Nanobody variants against dihydroorotate dehydrogenase

The target is dihydroorotate dehydrogenase from Gammaproteobacteria: MYHLIYCTCPDQETAERIARQLISDKLAACVNILPGVSSIYEWQGQIEIAQEHLLLIKSQESLYATIETAIKALHPYQLPEIIAVAIERGSAEYLKWIDSCLSTD

The starting nanobody, numbered sequentially along its chain, is: QVQLVESGGGLVQAGGSLRLSCAASGFTSSIKSMAWFRRAPGKEREFVAAINWDGSATFYTDSVKGRFTISRDHAKNTVSLQMNSLRPEDTAVYYCAAWLLSGRPREVKYYWGQGTRVTVSA

Here is the predicted structure of the unmutated complex.
Amino acid sequence: MYHLIYCTCPDQETAERIARQLISDKLAACVNILPGVSSIYEWQGQIEIAQEHLLLIKSQESLYATIETAIKALHPYQLPEIIAVAIERGSAEYLKWIDSCLSTD
Amino acid sequence: QVQLVESGGGLVQAGGSLRLSCAASGFTSSIKSMAWFRRAPGKEREFVAAINWDGSATFYTDSVKGRFTISRDHAKNTVSLQMNSLRPEDTAVYYCAAWLLSGRPREVKYYWGQGTRVTVSA
Repeated sequence: MYHLIYCTCPDQETAERIARQLISDKLAACVNILPGVSSIYEWQGQIEIAQEHLLLIKSQESLYATIETAIKALHPYQLPEIIAVAIERGSAEYLKWIDSCLSTD
Repeated sequence: QVQLVESGGGLVQAGGSLRLSCAASGFTSSIKSMAWFRRAPGKEREFVAAINWDGSATFYTDSVKGRFTISRDHAKNTVSLQMNSLRPEDTAVYYCAAWLLSGRPREVKYYWGQGTRVTVSA
């Protein structure tokens, strides 16, 4: 089962470091980095706004736990946002390419 | 509140080994992860290796995989970088860094050491 994993980062350097590690370790086929994310949330009764970068990580279910471990170790946040959505459908050629990127052969 | 002191740098011939050490002092219970970065002359600072707080997971940049090993001694609050099979391109000032827990979910707090110089001669 293919996964799209979301993770937000405080800056470009953090986003690139995490993305490069995931690609290098064959934990992800591709990581998009989207700047310009405004995150709005409540903390101790107050609404806060943070400016962040979003990682969109293309991988598979079997690698999720390993990806979570890598992100937590490389991420400066106490509680980094790490959530996964199953990819219900994709083009067969692209999904096959994901498989080839994650092969440890 | 946290101080990081590196040691172990020096001059070594290509193919040789060095062991860097980073001692953490102060309010060390808040340390989340520790890492090594390096800056070569004329280049940007780059990530080398990282280890999580309990030592169970380690991460390396591609150019050092299989040659460098990061490890942590919980009793001495130190992190070490064993550098084997050194190459001239490993010449850099090596910096120890620590990510700290701040209590706020999205606050980022780093501490950096002063750096230790490693020179690898051909």

All structures and outcomes here are computed rather than measured, with the effect of each change judged from a prediction of the complex.

1. How does K32→Y/S33→E/L100→I/P105→F compare with the starting nanobody, the first reference? Prediction: It ranks far lower, and the variant cannot be placed reliably on the target. In the reference, binder K32 hydrogen-bonds to the backbone of target K72, H75 and Y77, binder S33 bonds to that of target A73, and binder P105 rests against target W43. Disrupting the CDR1 hydrogen bonds is a plausible cause, though the changes cannot be separated.

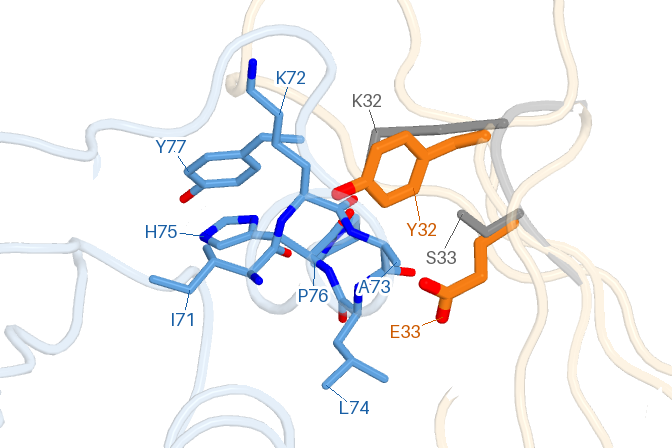
K32→Y/S33→E laid onto the reference pose near target K72, A73, H75 and Y77, with old side chains gray, new ones orange and target residues blue. The close-ups each come from a single predicted structure, whose polar contacts are dashed; the text counts only contacts that most of the models share.

2. What does K32→R/F59→I/L100→F/R106→K do? Prediction: The rank is essentially unchanged, and the reference stays. Binder R32 keeps lysine's backbone hydrogen bonds, I59 still meets target Q21, A70 and L74, and binder F100 only grazes target Q78. Binder K106 retains the salt bridge to target E52 and adds one to E81. Preserving positive charge at 32 and 106 and a nonpolar side chain at 59 may explain the tolerance.

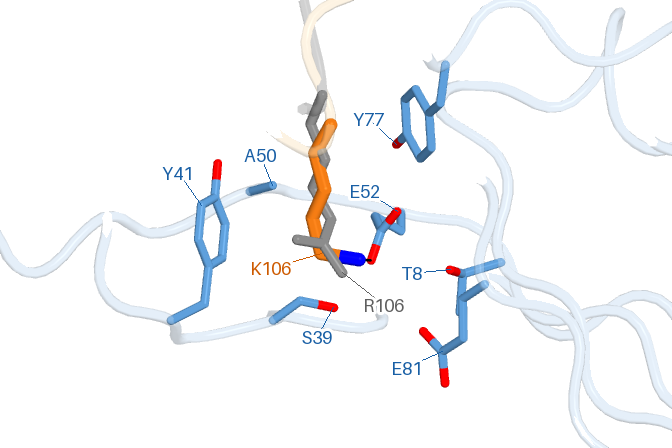
R106→K among target Y41, E52, Y77 and E81.

3. Where does S33→G/F59→Y/L100→D/R104→I rank? Prediction: Far lower, with no dependable pose to inspect. Glycine removes the hydroxyl that bonds to target A73, tyrosine adds a polar group where F59 lies against target A70, A73 and L74, and isoleucine cannot keep R104's salt bridge to target E48. Which of these matters is unresolved.

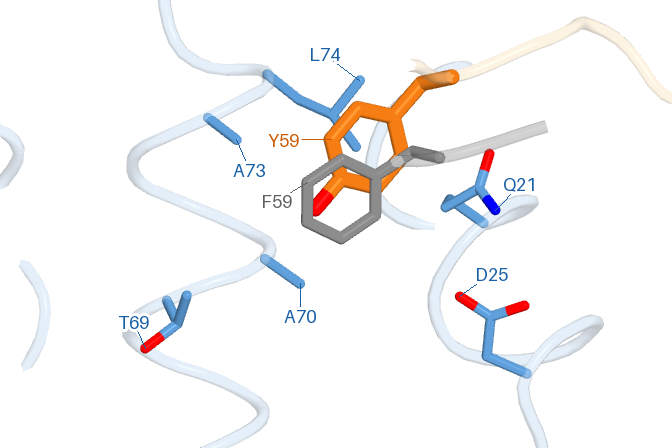
F59→Y near target Q21, A70, A73 and L74.

4. What follows from N52→L/T58→A/G103→E/V108→A? Prediction: The variant ranks higher and becomes the reference. Binder N52 only brushes target A73, whereas L52 settles against both K72 and A73. Binder E103 trades glycine's backbone bond to target Q78 for contact with W43. The smaller A108 keeps target P76 but gives up P10 and Y77, and binder position 58 has no lasting contact either way. The new packing at 52 and 103 may outweigh the losses.

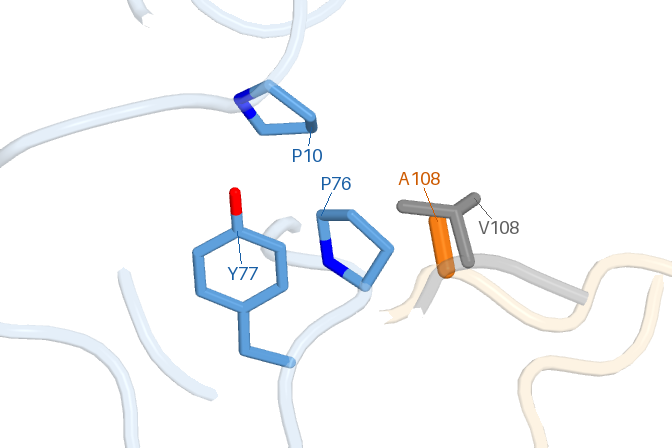
V108→A beside target P10, P76 and Y77.

5. How does A57→T/S102→N/P105→V/A108→E fare? Prediction: It is expected to weaken binding greatly. Binder E108 reaches target P10 and Y77 but brings its negative charge close to target D11. Binder V105 meets target L79 in place of W43. Since T57 gains packing against target T69 and N102 keeps the backbone bond to target Q78, charge repulsion and the loss of proline seem the likelier causes.

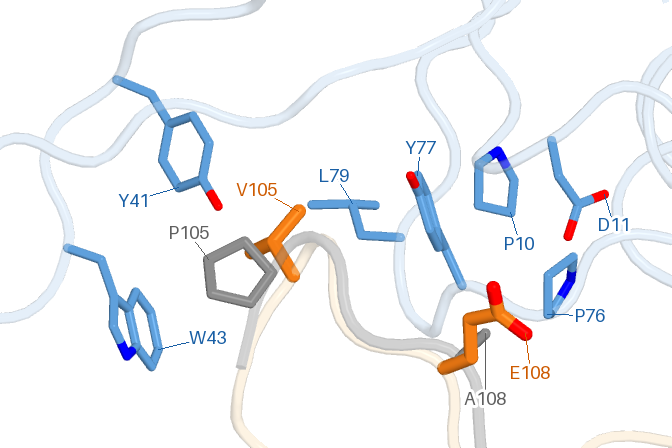
A108→E/P105→V with target P10, D11, W43 and L79.

6. What is the effect of S33→N/L100→G? Prediction: This pair ranks higher and is carried forward. Binder N33 keeps the hydrogen bond to the backbone of target A73, and G100 lightly touches target P76, where leucine has no steady partner. Elsewhere, binder Y110 gains a hydrogen bond to target T14 and packing against P76, while binder S102 loses its bond to target Q78. Glycine may let CDR3 settle differently, but neither change is tested alone.

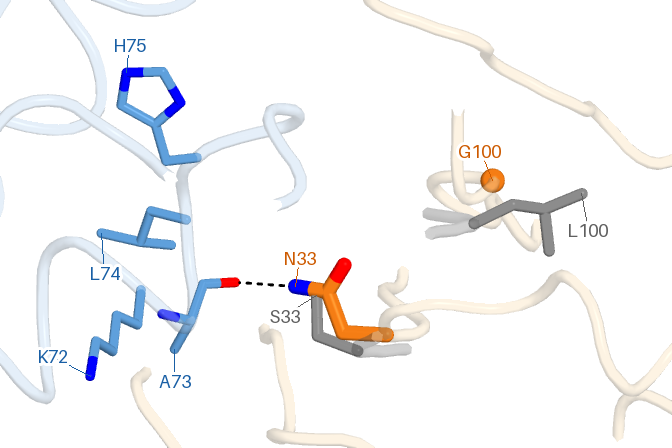
S33→N/L100→G with target K72, A73, L74 and H75.

7. What happens with K32→T/F59→Y/G100→I/L101→I? Prediction: The design falls far below the reference. Binder T32 loses lysine's hydrogen bonds to target K72 and H75 and its packing along P76 to Q78, probably because threonine is too short. Neighbouring N33 also loses its bond to target A73. Binder Y59 finds a hydrogen bond to target D25 but leaves T69 and A73, and the new bond apparently cannot make up for a detached CDR1.

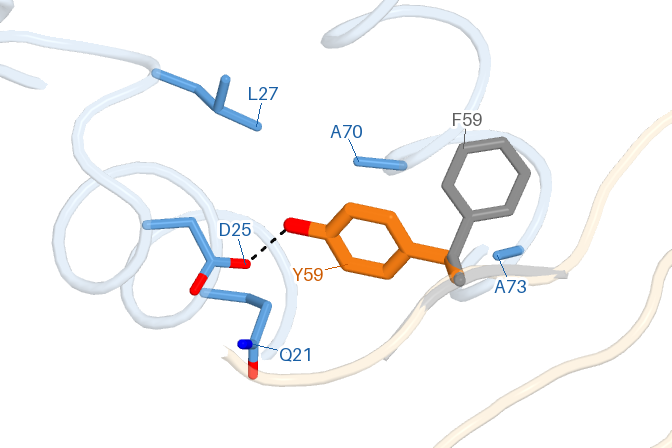
F59→Y near target Q21, D25, L27 and A70, with the old binder laid onto the new pose.

8. How does A50→D/L101→E in the binder compare? Prediction: Binding is predicted to weaken sharply. Binder D50 presses against target A73, where alanine only skims A73 and L74, and E101 still lies against target Q78. A salt bridge from binder R45 to target E13 disappears. The contacts say little about so large a drop, though burying a carboxylate beside nonpolar residues without a compensating charge is usually costly.

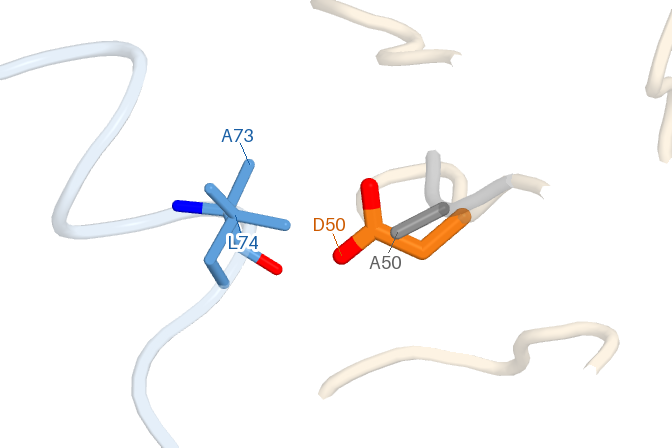
Binder A50→D beside target A73 and L74.

9. Where does L52→M/R104→V place the design? Prediction: About level with the reference, which is kept. Methionine covers target K72 and A73 as leucine does. Binder V104 loses the salt bridge to target E48 and most contact with W43, while binder P105 gains a backbone bond to target Y41. The E48 bridge thus looks dispensable, as does the one from binder R45 to target E13, which is absent here too.

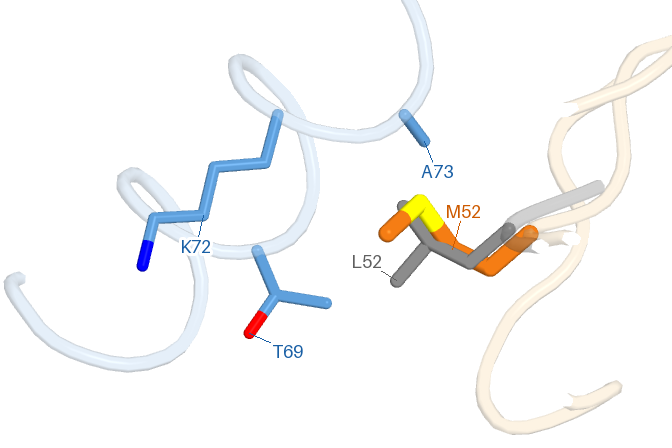
L52→M next to target T69, K72 and A73.

10. What comes of L52→R/A57→V/R106→S/A108→P? Prediction: It ranks far lower and yields no trustworthy pose. In the reference, binder R106 bridges to target E52 and E81, hydrogen-bonds to T8 and lies against S39, Y41, A50 and Y77. Serine has neither the reach nor the charge for that role. Binder R52 would also put a positive charge near target K72, so the damage may have several sources.

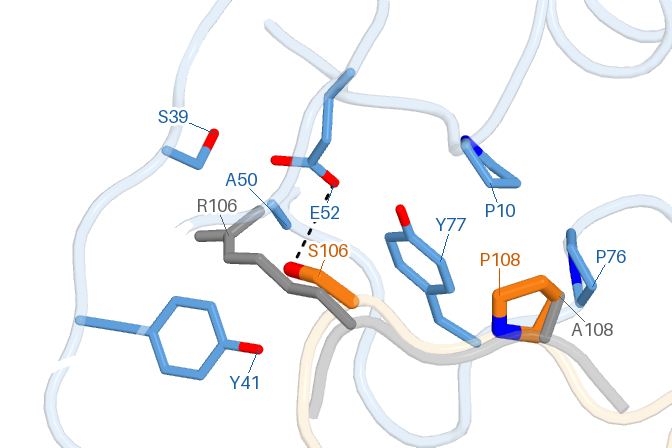
R106→S/A108→P with target P10, Y41, E52, P76 and Y77.

11. How does N33→T/R106→S rank? Prediction: Lower than the reference. Binder T33 preserves the backbone bond to target A73 and adds packing there. Binder S106 keeps only target Y77, losing the salt bridges to E52 and E81 and the hydrogen bond to T8. With position 33 still engaged, the missing arginine is the more likely explanation.

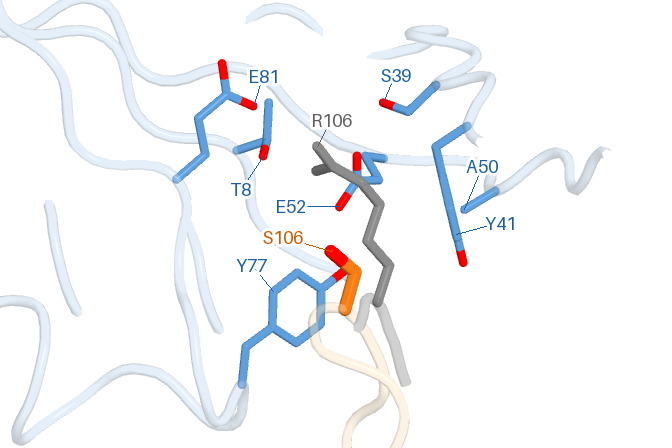
R106→S among target T8, Y41, E52, Y77 and E81.

12. What does R106→V/A108→S do? Prediction: It is predicted to weaken binding. Binder V106 retains much of arginine's packing, against target Y41, A50, E52 and Y77, but none of its salt bridges or hydrogen bonding. Binder S108 meets target P76 just as alanine does. This suggests that nonpolar contact is not enough at this acidic site.

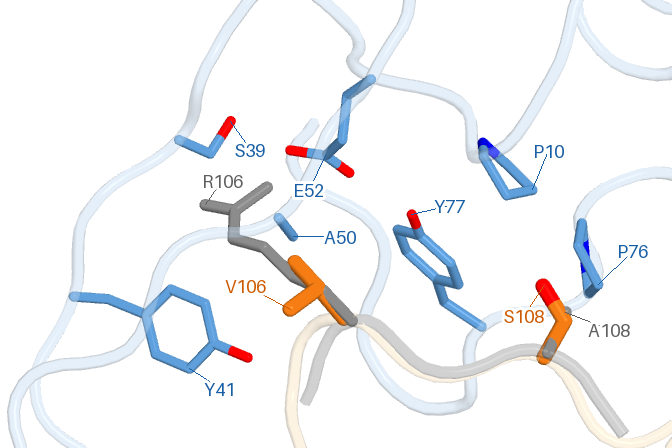
R106→V/A108→S near target Y41, E52, P76 and Y77.

13. What is the result of N33→S/L101→V/S102→K/E107→S? Prediction: It ranks higher and takes over as the reference. Binder K102 makes a backbone hydrogen bond to target Q78, which serine only grazes, while S33, V101 and S107 keep their predecessors' contacts. Binder W99 gains target L74 and binder P105 gains a backbone bond to target Y41, though Y110 loses its bond to target T14. Because the new bonds use the binder's backbone, the benefit may lie in how CDR3 sits.

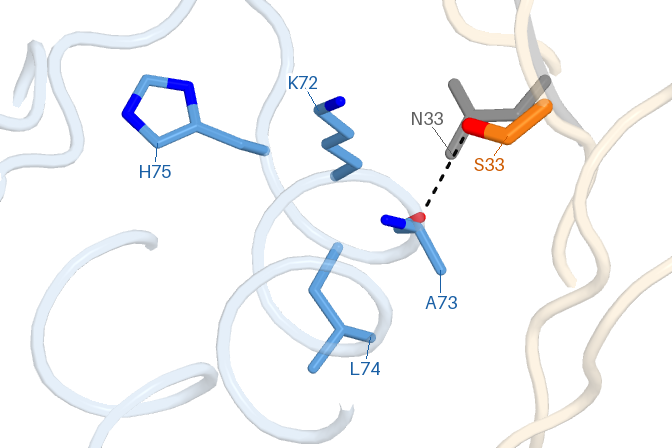
N33→S beside target K72, A73, L74 and H75.

14. How does L52→Q/A108→F fare? Prediction: The pair ranks lower. Binder Q52 holds target A73 but loses K72, whose long aliphatic stem may suit leucine or methionine better. Binder F108 adds contact with target P10 and Y77, yet binder R106 loses its bond to target T8 and binder K32 its packing against target Q78. Hydrogen bonds also appear elsewhere, so the contacts do not fully explain the result.

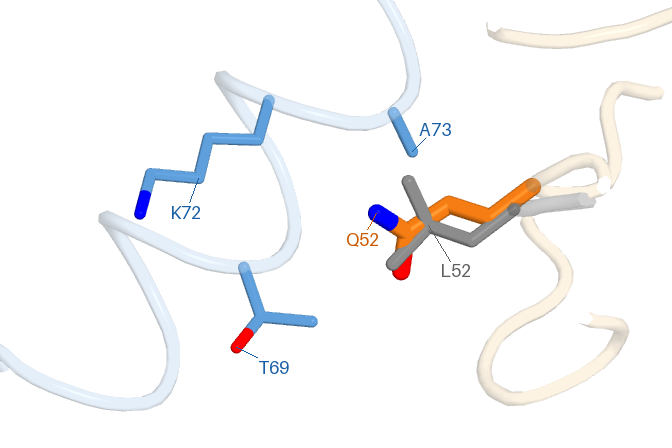
L52→Q next to target T69, K72 and A73.

15. Where does A57→Y/F59→H/E103→V/R106→N stand? Prediction: Far below the reference, without a reliable placement on the target. Asparagine removes the charge that pairs with target E52 and E81, in line with steps 11 and 12. Histidine also offers a more polar ring to target A70 and A73. The contributions of binder Y57 and V103 cannot be read without a pose.

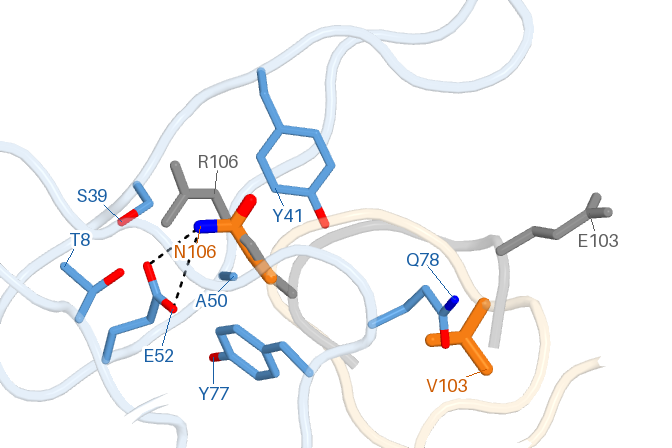
R106→N/E103→V with target Y41, E52, Y77, Q78 and E81.

16. What follows from R104→Y/P105→G/R106→V/Y110→I? Prediction: A large loss in expected binding strength. Binder V106 leaves the site around target E52 and E81 and meets W43, which binder Y104 also contacts along with target L79. Binder G105 loses proline's backbone bond to target Y41 and most of its packing, and I110 scarcely reaches target P76. Valine stays in the acidic site in step 12, so losing the rigid proline may help dislodge it here.

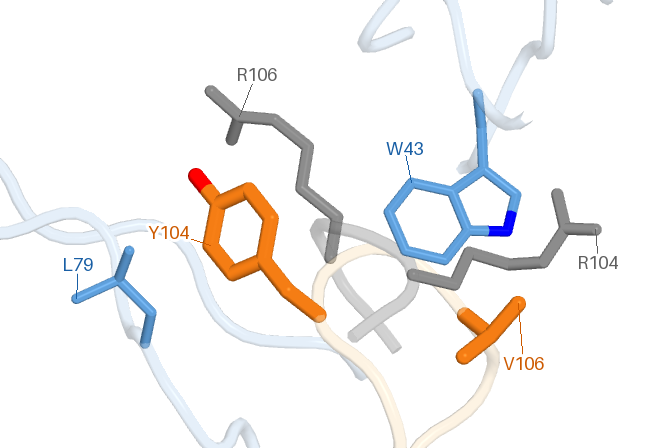
R106→V/R104→Y near target W43 and L79, with the old binder laid onto the new pose.

17. What happens with V101→L/K102→G/E103→G/A108→P? Prediction: The rank hardly moves, and the reference is retained. Binder residues 101 to 103 now only skim target Q78 and W43, while P108 extends from target P76 to P10 and Y77. Either these effects offset each other or this stretch of CDR3 contributes little. Proline at 108 is tolerated here, making it an unlikely sole cause of the drop in step 10.

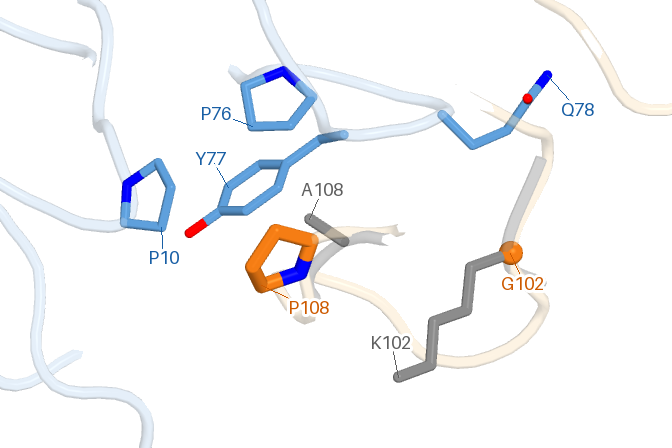
A108→P/K102→G with target P10, P76, Y77 and Q78.

18. How does S33→I/G100→M/K102→N/R104→N compare? Prediction: It ranks far lower, and the nanobody shifts on the target. Binder I33 touches target P76 and loses the hydrogen bond to A73, and binder F47 leaves target R17. Binder N104 exchanges the salt bridge to target E48 for a bond to Y41, N102 keeps its backbone bond, and M100 finds no steady partner. Since step 9 tolerates losing that bridge, the nonpolar residue at 33 is a reasonable suspect.

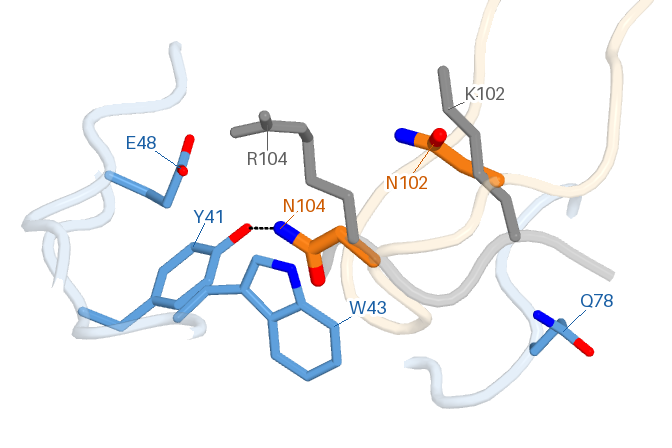
R104→N/K102→N near target Y41, W43, E48 and Q78.

19. What is the effect of L52→K/V101→P/K102→W/R106→S? Prediction: Binding is predicted to be much weaker, and no credible pose emerges. Serine again removes the partner of target E52 and E81. The fall exceeds that in step 11, perhaps because binder K52 would face target K72, or because proline and tryptophan reshape the loop beside target Q78.

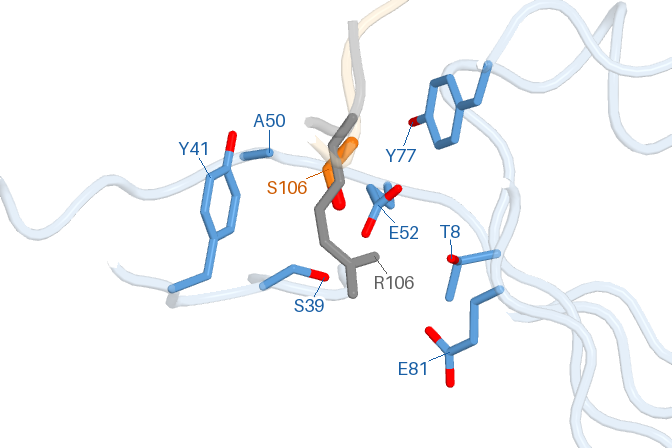
R106→S among target T8, S39, Y41, E52, Y77 and E81.

The best design overall comes from step 13. It carries N52→L/T58→A/L100→G/L101→V/S102→K/G103→E/E107→S/V108→A and ranks far higher than the start.

Its sequence is: QVQLVESGGGLVQAGGSLRLSCAASGFTSSIKSMAWFRRAPGKEREFVAAILWDGSAAFYTDSVKGRFTISRDHAKNTVSLQMNSLRPEDTAVYYCAAWGVKERPRSAKYYWGQGTRVTVSA

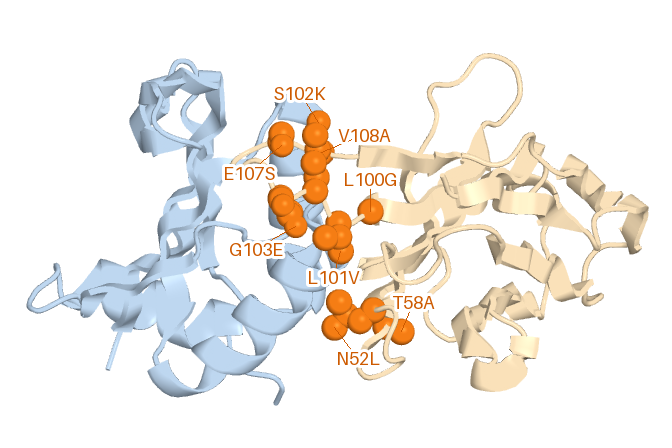
The whole final complex, with the target pale blue, the binder pale orange and side chains that differ from the start as orange spheres.

Every step combines changes, so what this target wants at each position is an inference. The predictions most consistently favor a long, positive side chain at binder 106, arginine or possibly lysine, to pair with target E52 and E81, with proline at 105 lying against target Y41 and W43. In CDR1 they favor lysine or arginine at 32 and serine or asparagine at 33, donating hydrogen bonds to the target backbone around K72 to H75. Along the target helix from T69 to A73, they favor nonpolar residues: leucine or methionine at binder 52, and phenylalanine or isoleucine at 59. Glycine at 100 and alanine at 108 accompany the higher ranks, while positions 101 to 104 allow more variety.

The predictions disfavor a short or neutral residue at binder 106, loss of the positive charge at 32 or the hydrogen-bond donor at 33, and replacement of P105. They also argue against a positive charge at binder 52, tyrosine or histidine at 59, and an acidic residue either at 50, against target A73, or at 108, near target D11.